Engineer: The target is Peptidase S1 from Cyanobacteriota.

Target sequence: MVALYAGLASLGAIAFSEDAARASIPPDLGRYAQYEDFELSPGFKPDPRLGTGTSGGTEESGDCGEIDSTPDHLLTLTRDFDFLRISVEAPGDITLLVEKPNGERVCSDDTNGVLPEVSGSYPAGRYKIWVGDWGNSYEYRICLSQDSSKQCFD

Starting minibinder sequence: NEEEEEEKKNFRKFRSEFKMIYVIGKKNGFSKEEIIEMLKELYEKFVEEGKSSEEIKEYFEKMTESIEKQ

Analyst: All structures and binding effects discussed here are computed predictions, not measurements.

Engineer: I'd welcome your opinion on whether Phe18→Ala pushes the binder's affinity up or down.

Analyst: Down, the prediction says. Phe18, on the binder's first helix, rests against the target's Val114, while alanine finds no lasting contact. Binder Arg15 and Ser66 gain hydrogen bonds to the target backbone, but binder Ile67 leaves Val114 and binder Lys26 loses its salt bridge to target Asp154. The ring may help seat its neighbours.

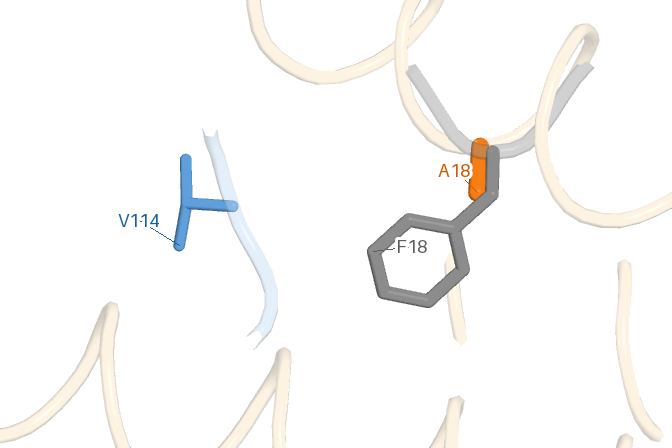
Phe18→Ala beside target Val114, with the old side chain gray, the new one orange and the target blue. The close-ups each come from a single predicted structure, whose polar contacts are dashed; the discussion ignores those that don't recur across predictions.

Engineer: If Lys19→His were the only difference from the parent sequence, our best design so far, would binding remain the same?

Analyst: No, it is predicted to decrease sharply. Lys19, on the first helix, lies against target Gly92, forms a salt bridge with Asp93 and hydrogen-bonds to the backbone of Asp109. With histidine, no reliable binding arrangement emerges. A shorter, mostly neutral ring probably cannot replace lysine's charged tip.

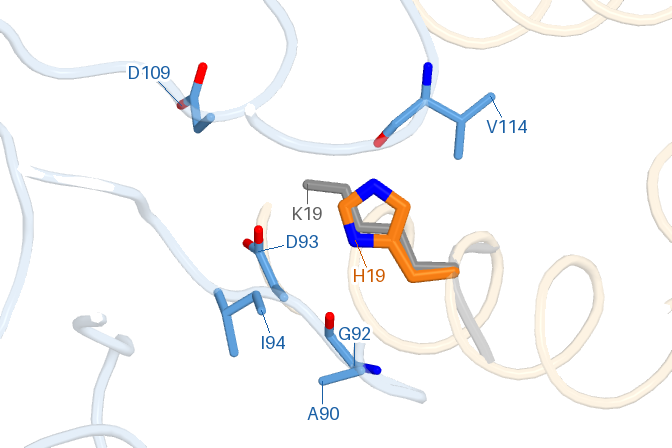
Lys19→His overlaid on the parent pose, near target Gly92, Asp93 and Asp109.

Engineer: With Ile67→Asp, is binding to the target tightened or loosened?

Analyst: Loosened, by the look of the prediction. Ile67, on the third helix, sits against target Val114. Aspartate makes no consistent contact, and the binder docks differently. A charged group is likely a poor partner for that nonpolar side chain.

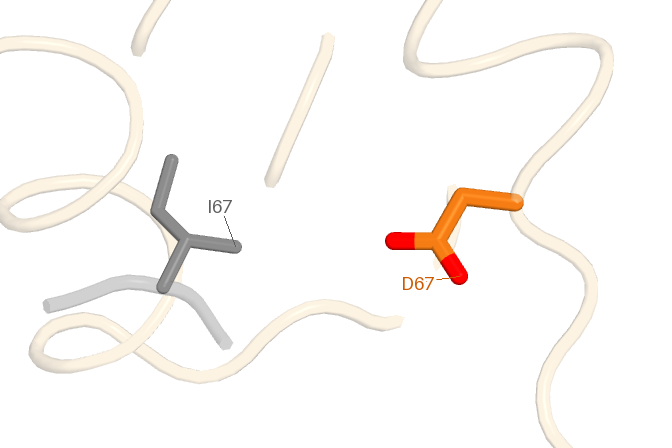
Ile67→Asp, with the parent binder overlaid on the variant's pose.

Engineer: Please excuse the basic question, but what does Arg15→Val do to affinity?

Analyst: Reduces it, as modelled. From the first helix, Arg15 forms salt bridges with the target's Asp93, Asp109 and Asp110. Valine still touches Asp93 but offers these acidic loops no charge, which probably explains the loss.

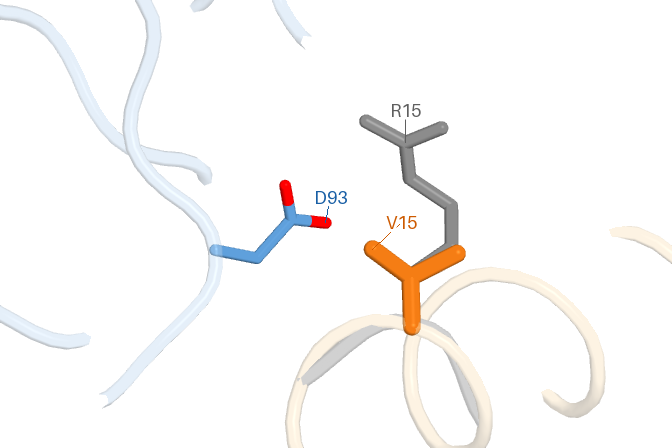
Arg15→Val beside target Asp93, with the parent binder overlaid on the variant's pose.

Engineer: In your opinion, does Arg12→Tyr push affinity up or down?

Analyst: Down, in the prediction. Both side chains lean on target Trp134 from the first helix, and binder Lys62 even gains a hydrogen bond to the backbone of target Asp110. The contacts don't explain the decline, though losing positive charge near an acidic surface might.

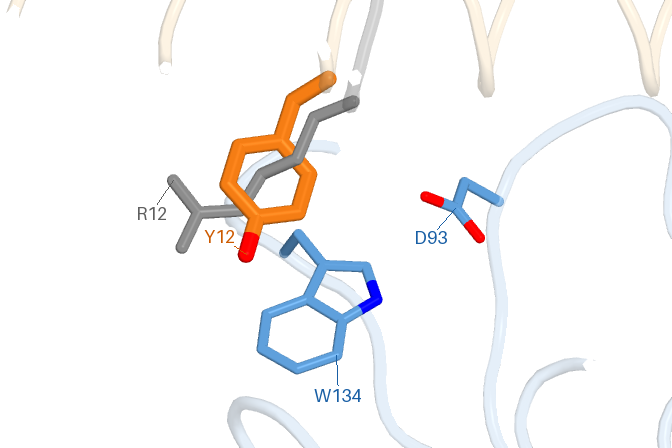
Arg12→Tyr with target Asp93 and Trp134.

Engineer: If Ser16→Gly were the only mutation, would binding remain the same?

Analyst: No, predicted binding would fall steeply. Ser16 only grazes the target's Gly92, Asp93 and Tyr138, yet the glycine variant cannot be placed with confidence. Such light contacts hardly account for that. Glycine's flexibility may destabilize the first helix.

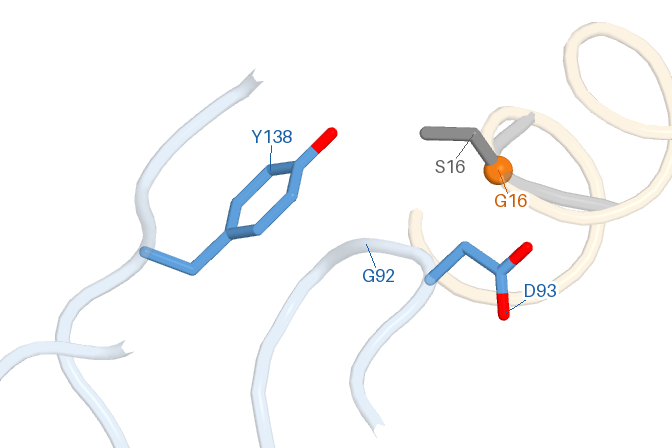
Ser16→Gly overlaid on the parent pose, near target Gly92, Asp93 and Tyr138.

Engineer: Does Arg15→His tighten binding or loosen it?

Analyst: Loosens it greatly, going by the prediction. Where arginine pairs with target Asp93, Asp109 and Asp110, histidine leaves the binder without a dependable pose. Lost charge fits both this step and the valine one, but the contacts don't show why histidine fares worse.

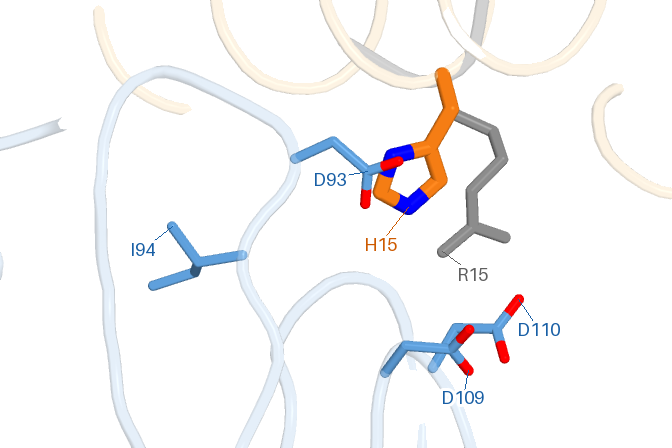
Arg15→His overlaid on the parent pose, near target Asp93, Asp109 and Asp110.

Engineer: What does Ser16→Asp do to affinity for the target?

Analyst: Raises it, as computed, so Asp16 joins the parent sequence. In place of serine's glancing contacts, aspartate hydrogen-bonds to the target's Asn136, Tyr138 and Asp93 backbone, and nestles against Tyr138. Binder Lys19 also gains contact with target Val114, including a backbone hydrogen bond. These gains apparently outweigh the links that binder Arg15, Phe18 and Met20 lose to target Asp109, Val114 and Pro91, respectively. Even an acidic surface can accommodate a carboxylate where it offers hydrogen-bond donors.

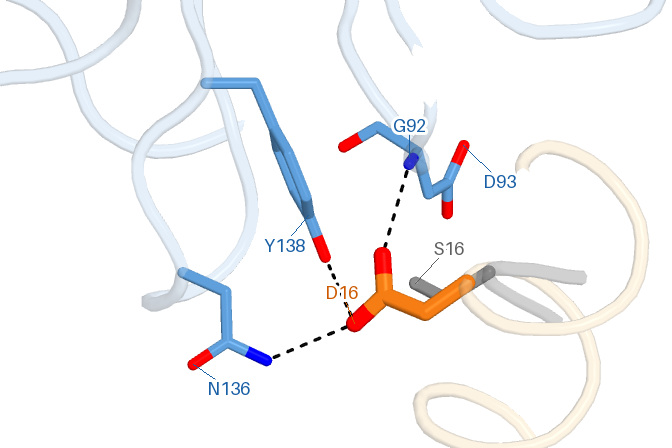
Ser16→Asp with target Gly92, Asp93, Asn136 and Tyr138.

Engineer: On that new parent sequence, would you say Lys19→Glu pushes affinity up or down?

Analyst: Far down, by prediction, with no convincing pose. Lysine pairs with target Asp93 and donates a hydrogen bond to the Val114 backbone. Glutamate can do neither and would probably repel Asp93.

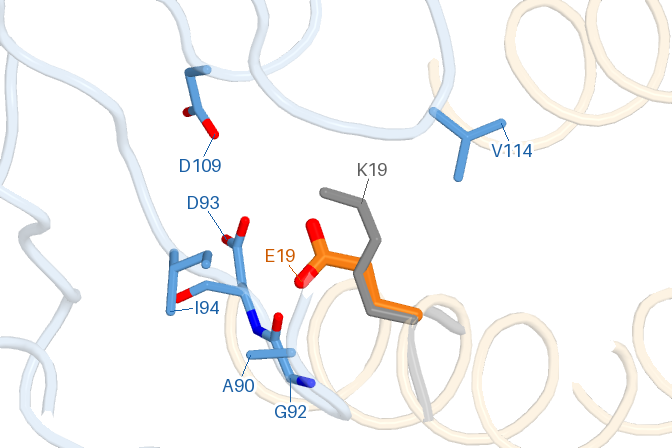
Lys19→Glu overlaid on the parent pose, near target Gly92, Asp93 and Val114.

Engineer: If Lys19→Trp were the only difference from the parent sequence, would binding stay the same?

Analyst: No, a large decrease is expected, and the binder's placement becomes uncertain. Lysine's slender chain fits against target Gly92 and Val114. Tryptophan has no charge for Asp93 and may also be too bulky there.

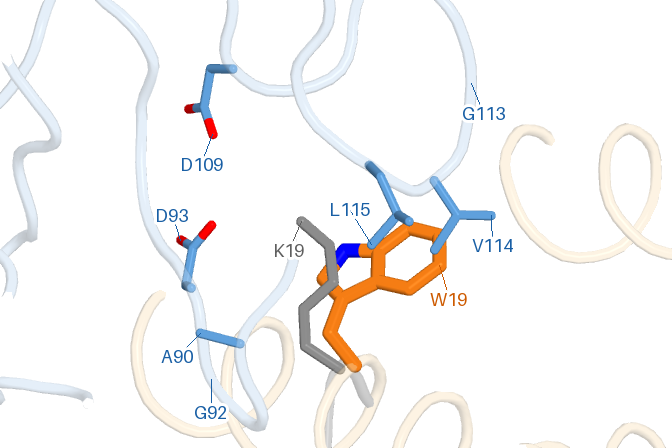
Lys19→Trp overlaid on the parent pose, near target Gly92, Asp93 and Val114.

Engineer: With Arg12→Glu, is binding tightened or loosened?

Analyst: Much loosened, as modelled. Arginine lies against target Trp134, whereas the glutamate variant has no trustworthy pose. Neutral tyrosine hurts and negative glutamate hurts more, suggesting that positive charge matters here even without a salt bridge.

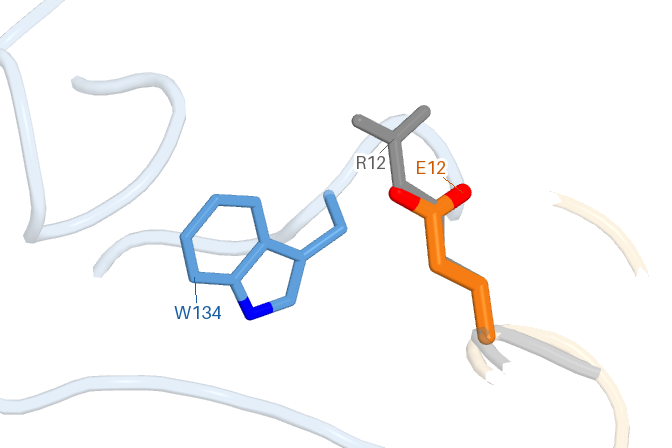
Arg12→Glu overlaid on the parent pose, beside target Trp134.

Engineer: A basic question again: what does Lys19→Asn do to affinity?

Analyst: Reduces it severely in the prediction, leaving no clear docking position. Asparagine can donate hydrogen bonds, but it is neutral and probably too short to reproduce lysine's links to target Asp93 and Val114. Polarity alone seems insufficient.

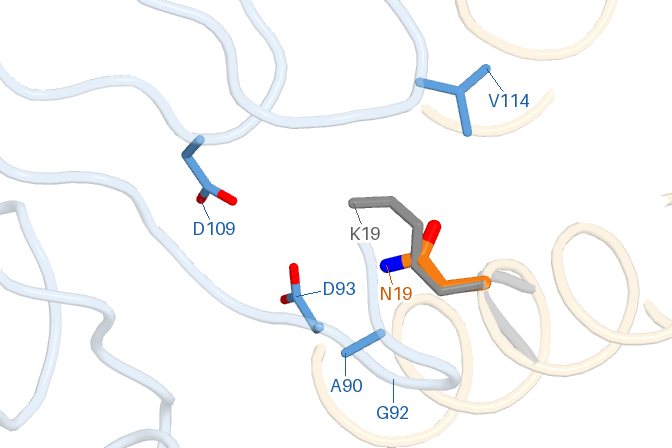
Lys19→Asn overlaid on the parent pose, near target Gly92, Asp93 and Val114.

Engineer: I'd welcome your view on whether Lys19→Thr moves affinity up or down.

Analyst: Down a long way, as computed. The binder shifts, and threonine merely brushes target Gln34 instead of engaging Gly92, Asp93 and Val114. Binder Tyr59 also comes away from target Asp110. Like the other replacements here, this suggests that lysine's reach and charge anchor the helix.

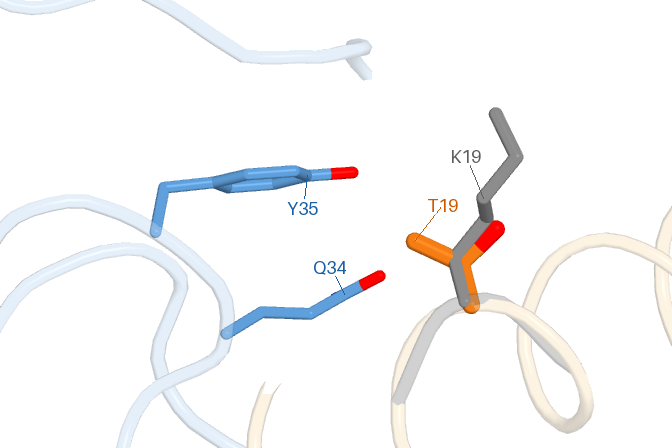
Lys19→Thr near target Gln34 and Tyr35, with the parent binder overlaid on the variant's pose.

Engineer: If Lys27→Arg were the only mutation, would binding remain the same?

Analyst: No, it is predicted to increase, and Arg27 is carried forward alongside Asp16. Either residue, late in the first helix, forms a salt bridge with target Glu89 while lying near the target's like-charged Arg141. Elsewhere, binder Arg15 regains its bridge to target Asp109. Arginine's broader charged group may seat the helix better, though the local contacts alone don't explain the gain.

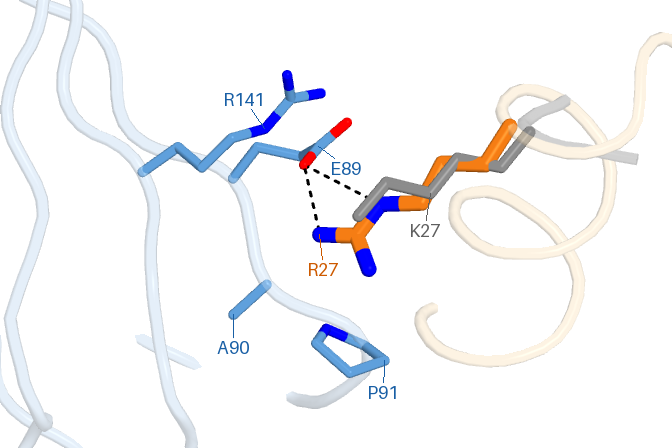
Lys27→Arg with target Glu89, Ala90, Pro91 and Arg141.

Engineer: Is binding tightened or loosened by Ser66→Ala?

Analyst: Seemingly neither, in the prediction, so the parent sequence keeps serine. Both residues only skim target Gly113 and Val114 from the third helix, and the hydroxyl appears to contribute little.

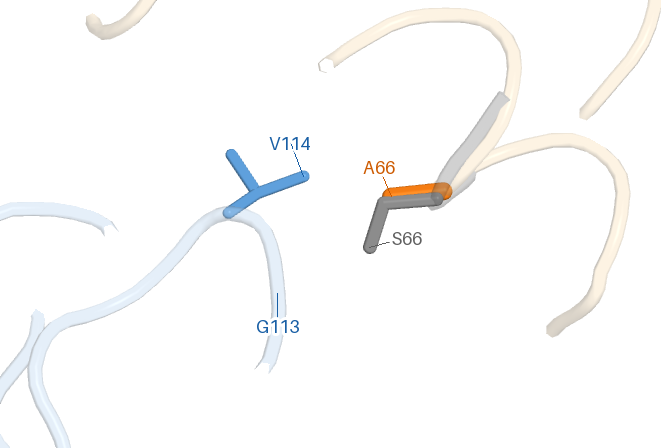
Ser66→Ala with target Gly113 and Val114.

Engineer: What does Val23→Tyr do to affinity?

Analyst: Reduces it, as modelled. Both residues meet the target's Glu89, Ala90 and Pro91 from the first helix. With tyrosine, however, binder Tyr22 and Ile24 lose touch with target Leu115 and Pro91, respectively, and binder Arg27 loses its bridge to Glu89. The larger ring probably props its neighbours away.

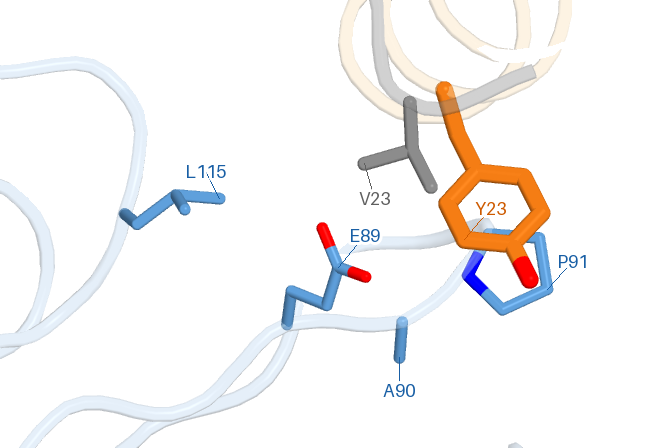
Val23→Tyr with target Glu89, Ala90, Pro91 and Leu115.

Engineer: Would you say Tyr59→Phe pushes affinity up or down?

Analyst: Neither direction, it seems from the prediction, so tyrosine stays. On the third helix it presses against target Asp110, which phenylalanine scarcely reaches. Binder Lys62 loses its salt bridge and backbone hydrogen bond to Asp110, and binder Lys19 its packing against target Val114. Binder Arg15 gains a bridge to Asp110, perhaps compensating.

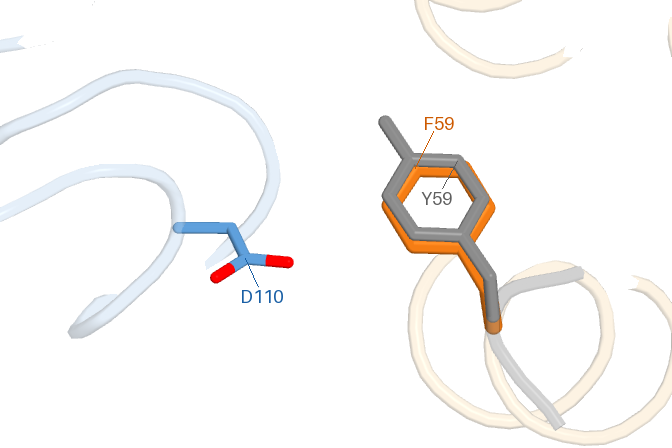
Tyr59→Phe beside target Asp110.

Engineer: Which design comes out best overall?

Analyst: The one carrying Ser16→Asp/Lys27→Arg. It is predicted to bind better than the starting design, with a confidently modelled interface.

Its sequence: NEEEEEEKKNFRKFRDEFKMIYVIGKRNGFSKEEIIEMLKELYEKFVEEGKSSEEIKEYFEKMTESIEKQ

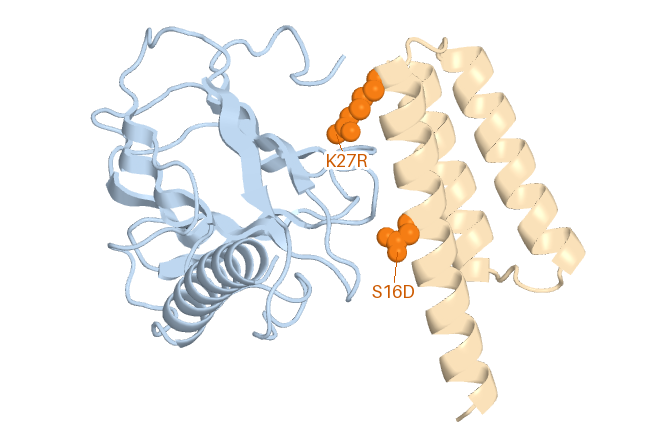
The whole final complex, with the target pale blue, the binder pale orange and the Ser16→Asp/Lys27→Arg side chains as orange spheres.

Engineer: So what does this target want from a binder?

Analyst: The predictions favor long, positive side chains along the binder's first helix: Lys19 against target Asp93, Arg15 against Asp93 and Asp109, and Arg27 against Glu89. They also favor keeping binder Arg12, probably for its charge. The useful acidic exception is binder Asp16, which hydrogen-bonds to target Asn136, Tyr138 and the Asp93 backbone.

Around those polar contacts, they favor nonpolar packing. Binder Tyr22, Met63 and Ile67 cover target Val114, while the binder's compact Val23 and Ile24 meet target Pro91. Binder Phe18 is preferred to alanine in the starting design, though its direct contact later disappears. Binder positions 59 and 66 each tolerate losing a hydroxyl.

The changes to avoid in the binder, by these predictions, are replacing Lys19, removing or reversing the positive charge at 12, removing it at 15, and placing glycine at 16, a bulky ring at 23 or an acid at 67.